# Tuning a nanobody against a ParE-like toxin domain

A lysine on a helix, facing aspartates on the binder, marks this site on the ParE-like toxin domain-containing protein of Cedecea sp. NFIX57. Strands and loops complete the surface. All structures and binding effects here are computed, and none has been measured.

Target: MPRTNVVEAVPGLTLASPAPPACLSKANRQVMAFREGAHNYCQLKDRRQKGVLKINVGPFWRLFSRNNGESWVLMTHERYDTERKKKR

Starting nanobody: EVKLVESGGGLVQPGGSLRLSCAASGSISSFDDTGWYRQTPGKQRDLVADIDSNGDIFYGDSVKGRFTISRDNTKNTVYLQMNSLKPEDTAVYYCYGITSSSKIYWGQGTQVTVSS

A model of the two together, with the target as the first chain:
Amino acid sequence: MPRTNVVEAVPGLTLASPAPPACLSKANRQVMAFREGAHNYCQLKDRRQKGVLKINVGPFWRLFSRNNGESWVLMTHERYDTERKKKR
Amino acid sequence: EVKLVESGGGLVQPGGSLRLSCAASGSISSFDDTGWYRQTPGKQRDLVADIDSNGDIFYGDSVKGRFTISRDNTKNTVYLQMNSLKPEDTAVYYCYGITSSSKIYWGQGTQVTVSS
């Protein structure tokens, strides 16, 4: 088995940095819930891009998607704050 | 704007219990997540417990099985039941709430001291 930060149990979820096991477990549950139709996300108001979504994972972690939830990146809230402000 | 006020801290013996409350001045239904963080002097803040708007909960590894978070939306209050307390649980406990826009509100903190 390759040693990576990519989550193998939920396709389309990657990690921008290592996360505590509890946060990773929550992230997996949130992506699965999203795919089953849960409204557990926030659509960001992005002037250039539709389908920019975020899911909170506690106070310091975020799931971020730029493709309407087709794929997600788990990142720290600090990196998310930087990423959501980037112009695309 | 929402103001968060913690209460219920104090001095307790090892093995004892405390219940913390976090009262919000506005509706906690506006939060995606609410929960508790703690600060020990000279150390980084430590996640204690988080509950989201769907009721899904996660705990920091050091408190799992001993602490229970709950929420009462009608009272706009979040609770932390702390059982089997240990000296290493001594900290200032902060309540927080996170909105859908990722704005974080913090309370002022309540001291919990576990000492014989």

Numbering runs sequentially along each chain, without an antibody scheme. Initially, the binder's CDR2 meets target Lys26 and Arg29, CDR1 and CDR3 reach target Asn56 and Lys54, and framework aromatics rest against target Pro59 and Phe60. Every mutation is made in the binder and judged against the incumbent, the best design so far.

## 1. What does Ser100→Ile do?

In CDR3, Ser100 hydrogen-bonds to target Lys54 through its backbone.

Prediction: Binding strengthens, making this variant the incumbent. Isoleucine keeps that bond and settles against target Asn40 and Tyr41, probably burying surface that serine cannot reach.

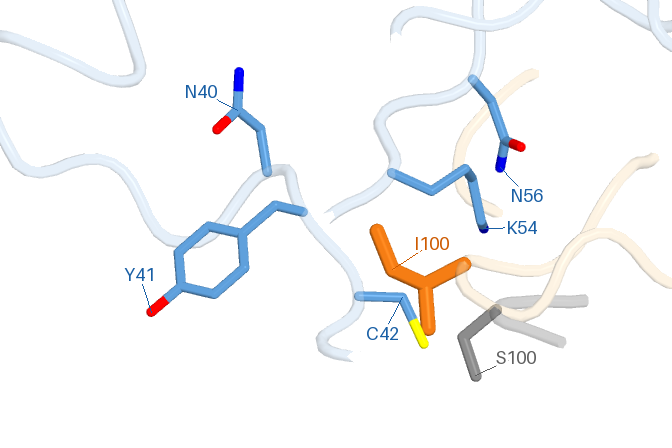
Ser100→Ile near target Asn40, Tyr41 and Lys54, with the old side chain gray, the new one orange and target residues blue. These views use one predicted model apiece and draw its polar contacts as dashes; the description keeps to bonds found in a majority of the models.

## 2. What about Ile100→Val?

Valine is one carbon shorter than the isoleucine touching target Asn40 and Tyr41.

Prediction: Binding weakens, so isoleucine stays. Valine retains the backbone bond but contacts target Cys42 instead, suggesting that reach matters.

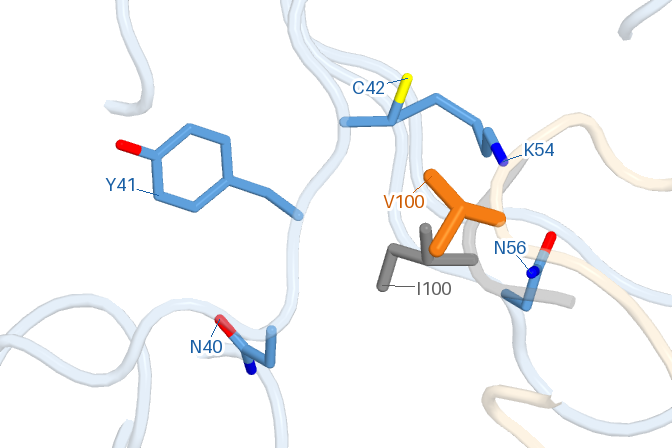
Ile100→Val near target Asn40, Tyr41 and Cys42.

## 3. How do Ile98→Val and Ser102→Lys fare together?

Both sit in CDR3. Ile98 lies against target Asn56, while Ser102 hydrogen-bonds to target Lys54, Asn56 and Arg62.

Prediction: The pair weakens binding sharply and is dropped. Val98 adds contact with target Pro59, but Lys102 merely leans on target Lys54, and binder Ile100 loses its packing. Lost hydrogen bonds and charge repulsion are plausible causes, though neither mutation is isolated.

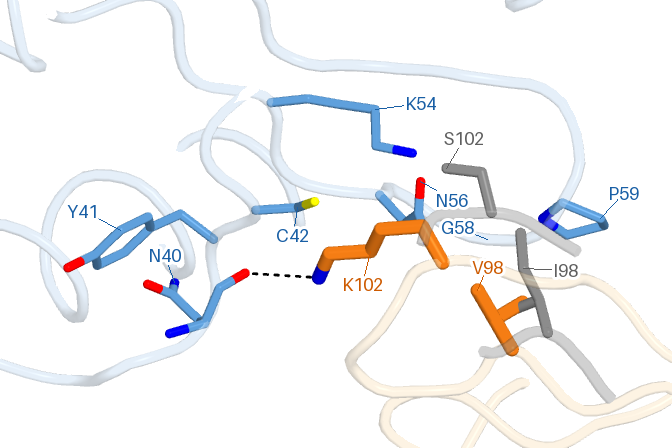
Ile98→Val and Ser102→Lys near target Lys54, Asn56 and Pro59.

## 4. What follows from Asp52→Glu?

Asp52, in CDR2, forms a salt bridge with target Lys26.

Prediction: Weaker binding leaves the incumbent in place. The bridge survives and binder Asp33 and Asp50 join it, but binder Asp56 leaves that lysine and Asp32 loses target Asn56. The longer side chain may unsettle its neighbors.

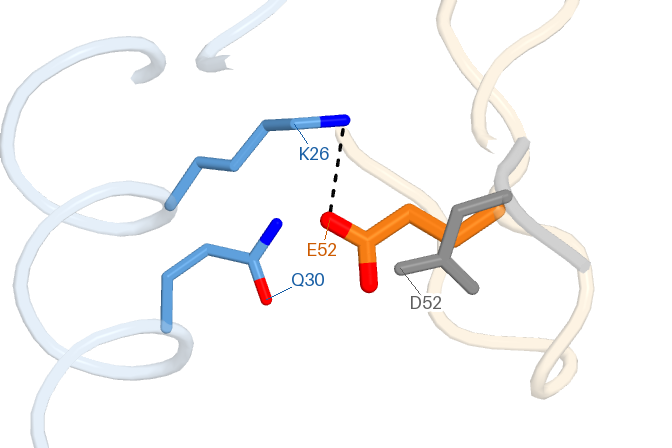
Asp52→Glu near target Lys26 and Gln30.

## 5. How does Phe58→Leu compare?

CDR2's Phe58 rests against Ala22 and Lys26 on the target helix.

Prediction: This variant weakens binding and is set aside. Leucine touches the same residues while nearby salt bridges rearrange; a flat ring may cover the helix better.

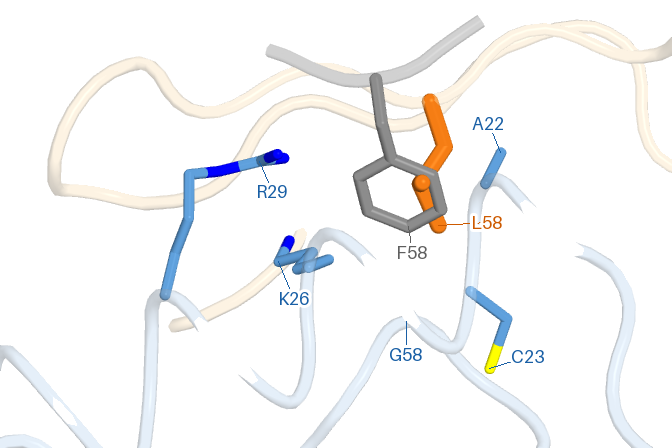
Phe58→Leu near target Ala22, Lys26 and Arg29.

## 6. What happens with Ser102→Val?

This mutation removes the hydroxyl from the serine that bonds to target Lys54, Asn56 and Arg62.

Prediction: Binding is much weaker, and serine stays. The variant cannot be placed reliably on the target, so its contacts are unknown. This polar spot probably needs a small hydrogen-bonding partner.

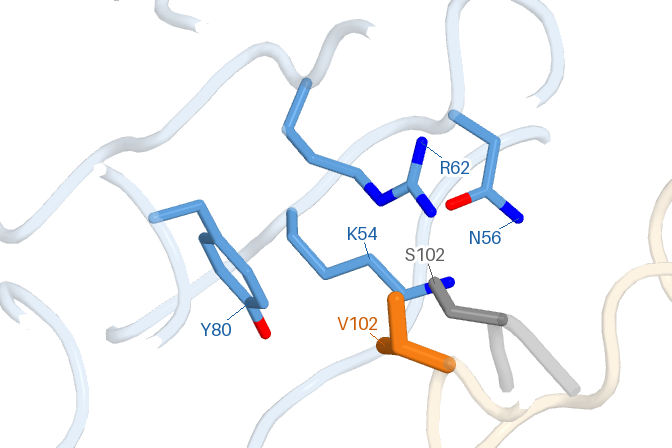
Ser102→Val near target Lys54, Asn56 and Arg62.

## 7. What do Tyr96→Arg and Ile104→Leu do together?

Both original CDR3 residues lie against target Pro59.

Prediction: The pair greatly weakens binding and is discarded. No dependable binding arrangement emerges. Replacing a ring beside proline with a charge could be costly, but the two effects cannot be separated.

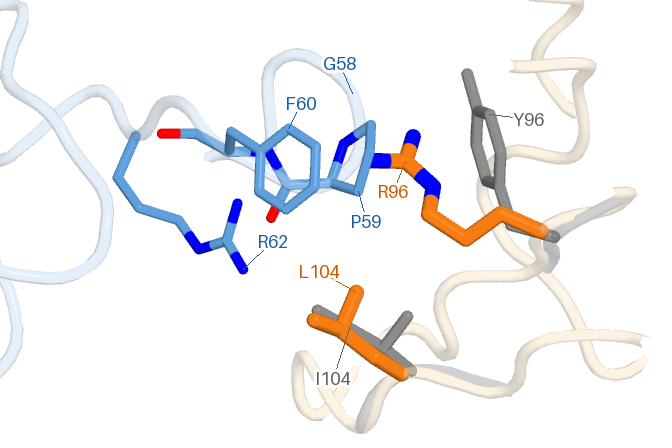
Tyr96→Arg and Ile104→Leu, laid onto the earlier design's pose, near target Pro59 and Phe60.

## 8. How does Asp52→Tyr fare?

An aromatic ring replaces the aspartate paired with target Lys26.

Prediction: Stronger binding makes this the new incumbent. Tyrosine lies along target Lys26 and Gln30 and hydrogen-bonds to the backbone of target Asn56 and Gly58, while binder Asp50 takes up the salt bridge. The ring and far-reaching hydroxyl likely offer more than either acidic side chain.

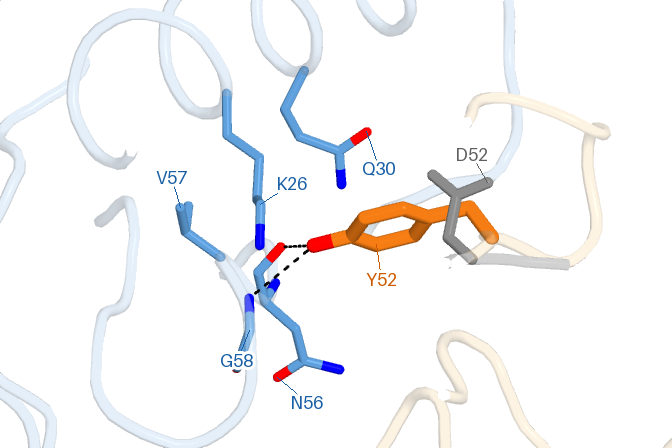
Asp52→Tyr near target Lys26, Gln30, Asn56 and Gly58.

## 9. And Asp32→Tyr?

Asp32, in CDR1, hydrogen-bonds to target Asn56.

Prediction: Binding weakens considerably, so aspartate remains. Tyrosine only grazes target Gln30, Asn40 and Asn56, and binder Tyr52 and Thr99 lose bonds to target Gly58 and Asn56, respectively. Its bulk seems to disturb the surrounding network.

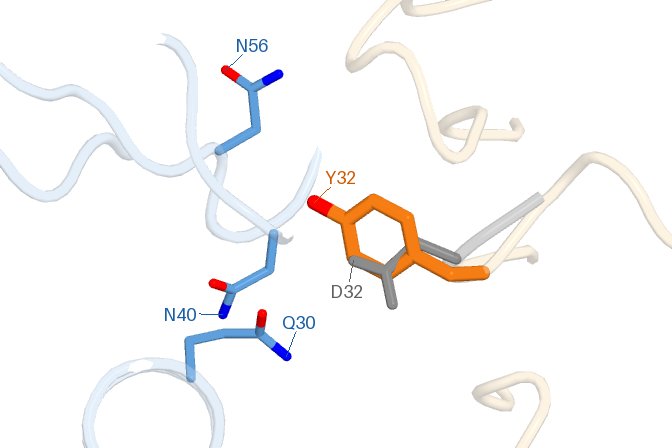
Asp32→Tyr near target Gln30, Asn40 and Asn56, with the old binder laid onto the new pose.

## 10. What comes of Ser101→Asp with Ile104→Thr?

In CDR3, Ser101 brushes target Cys42 and Lys54, and Ile104 contacts target Pro59.

Prediction: Together they strengthen binding, and both enter the incumbent. Asp101 is as loosely engaged as serine, and Thr104 only skims target Pro59 and Arg62. These contacts do not explain the gain. Negative charge near a basic patch might help, but neither mutation can be credited alone.

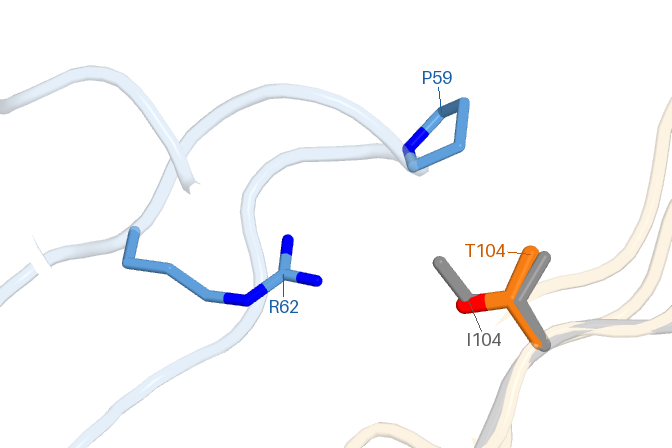
Ile104→Thr near target Pro59 and Arg62.

## 11. What does Phe58→Val do?

Phe58 now covers target Lys26 and Arg29.

Prediction: The variant weakens binding substantially and is not kept. Valine touches target Ala22 and Lys26 but misses Arg29, and binder Asp56 replaces Asp50 in the bridge to Lys26. As with leucine, reduced coverage is a likely cost.

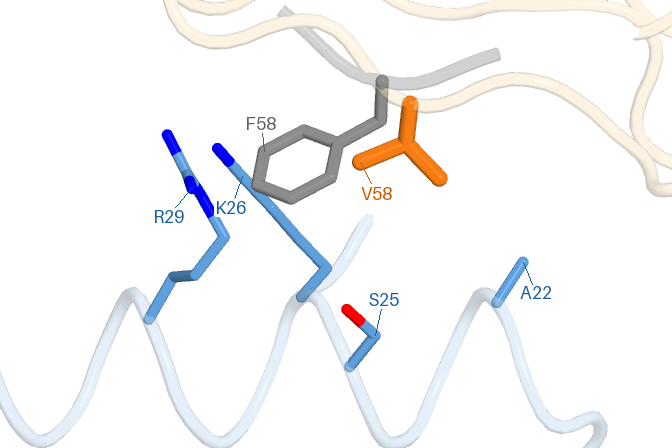
Phe58→Val near target Ala22, Lys26 and Arg29.

## 12. What is the effect of Ser53→Ile?

Ser53, in CDR2, makes no lasting contact with the target.

Prediction: Binding is essentially unchanged, and the incumbent stands. Isoleucine finds no regular partner either, which probably explains the indifference.

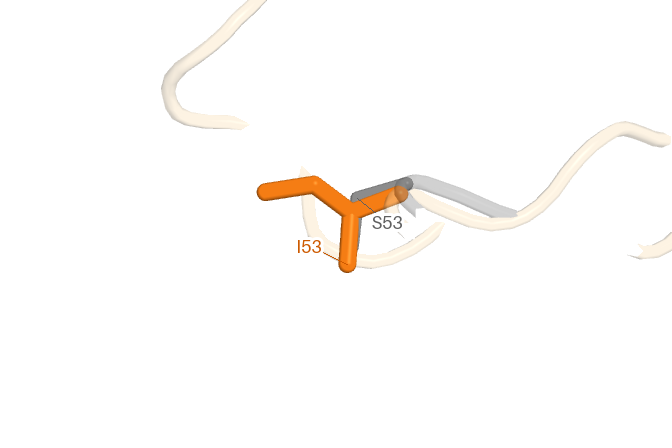
Ser53→Ile, with no target residue close enough to draw.

## 13. How about Thr99→Asp?

CDR3's Thr99 uses its backbone to hydrogen-bond with target Asn56.

Prediction: Binding weakens, so threonine is retained. The bond persists, leaving the loss unexplained by contacts; branched threonine may support the loop's shape better.

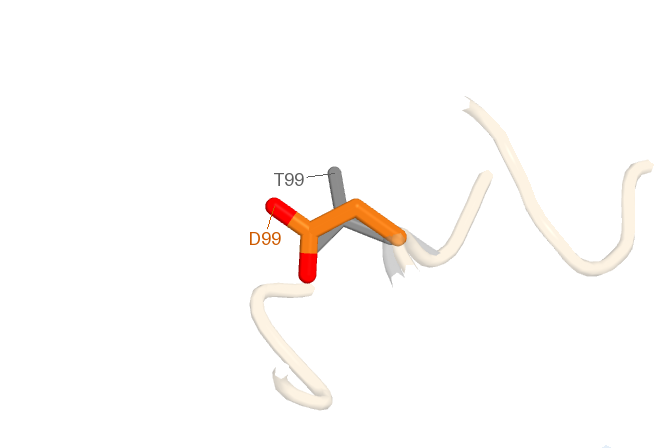
Thr99→Asp, with no target residue close enough to draw.

## 14. What happens with Asp33→Asn?

Asp33, in CDR1, makes only glancing contact with target Gly58.

Prediction: Binding holds about level, and the mutation is not adopted. Asparagine hydrogen-bonds to that glycine's backbone, a gain perhaps offset by losing negative charge near target Lys26.

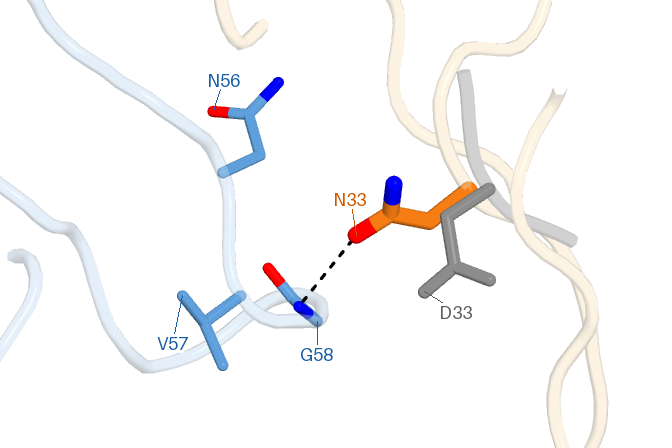
Asp33→Asn near target Asn56, Val57 and Gly58.

## 15. How does Tyr52→His compare?

Tyr52 touches target Gln30 and bonds to the backbone of target Asn56 and Gly58.

Prediction: Histidine weakens binding, so tyrosine stays. The smaller ring touches and hydrogen-bonds to target Gln30 but apparently cannot reach that backbone. New bonds from binder Asp33 to target Lys26 and Gly58 seem not to compensate.

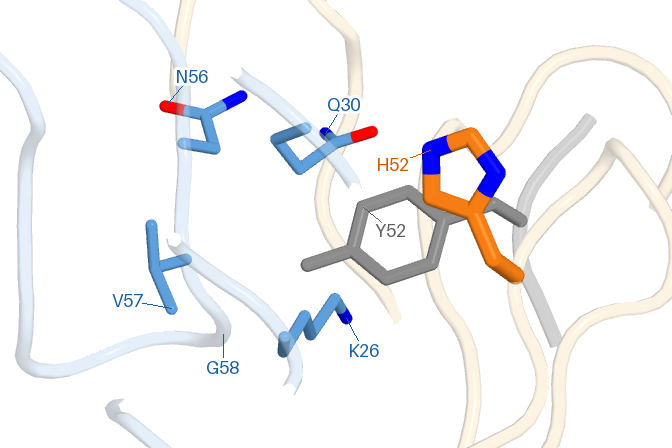
Tyr52→His near target Gln30, Asn56 and Gly58.

## 16. What follows from Ile98→His?

A polar ring replaces the isoleucine resting against target Asn56.

Prediction: Binding is far weaker, and the variant is dropped. Histidine keeps that contact, touches target Pro59 and bonds to the backbone of target Gly58. These additions do not account for the loss; burying a polar ring may cost more than it returns.

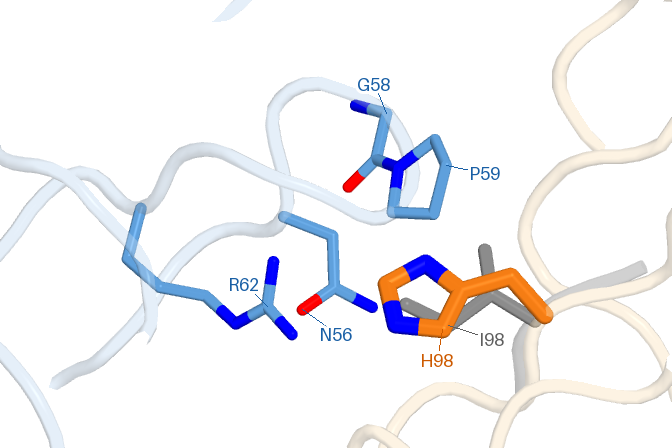
Ile98→His near target Asn56, Gly58 and Pro59.

## 17. What does Ile100→Ser do now?

The original serine returns in place of the isoleucine engaging target Asn40, Tyr41 and Lys54.

Prediction: The reversal weakens binding markedly and is rejected. Serine only brushes target His39, while binder Asp32 and Ser102 lose bonds to target Asn56 and Arg62, respectively. Isoleucine may therefore steady contacts beyond its own.

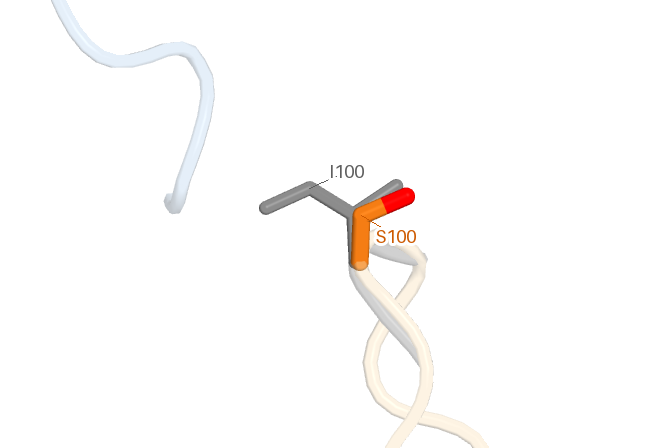
Ile100→Ser, with the old binder laid onto the new pose and no target residue close enough to draw.

## 18. How does Phe58→Tyr fare?

This adds a hydroxyl to the ring covering target Lys26 and Arg29.

Prediction: Weaker binding keeps phenylalanine in place. Tyrosine contacts the same residues, so the cause is unclear; its hydroxyl may lose water without gaining a partner.

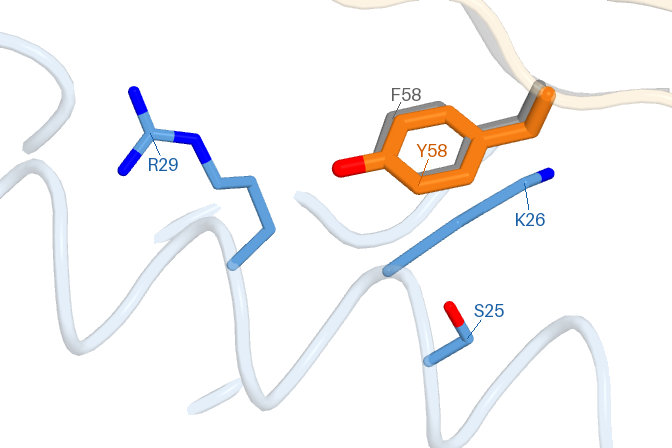
Phe58→Tyr near target Ser25, Lys26 and Arg29.

## What this target wants

The best design is variant 10, carrying Ser100→Ile, Asp52→Tyr, Ser101→Asp and Ile104→Thr. It is predicted to bind much more strongly than the starting nanobody, and its modelled interface is confident.

Final nanobody: EVKLVESGGGLVQPGGSLRLSCAASGSISSFDDTGWYRQTPGKQRDLVADIYSNGDIFYGDSVKGRFTISRDNTKNTVYLQMNSLKPEDTAVYYCYGITIDSKTYWGQGTQVTVSS

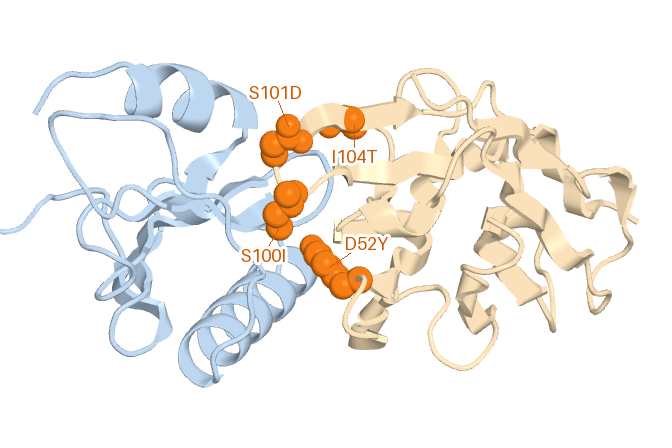
The final complex, with the target pale blue, the binder pale orange and side chains that differ from the start as orange spheres.

Along the target helix, the predictions favor binder Phe58 over leucine, valine or tyrosine, with binder Asp50 and Asp56 pairing with target Lys26 and Arg29. At binder position 52 they favor tyrosine, which spans from that helix to the backbone of target Asn56 and Gly58.

Around target Lys54, Asn56 and Arg62, they favor small polar side chains at binder Asp32 and Ser102, nonpolar Ile98, and Thr99. Binder Ile100 supplies the reach to target Asn40 and Tyr41. Binder Tyr37, Tyr96 and Trp106 cover the target's Pro59–Phe60 loop, though none is tested alone. Binder Asp101 and Thr104 are supported only as a pair, while positions 33 and 53 tolerate the mutations tried.

The predictions argue against shrinking binder positions 52, 58 or 100, putting a bulky ring at 32 or histidine at 98, and removing the hydroxyl at 102. An extra contact alone is no assurance of stronger predicted binding.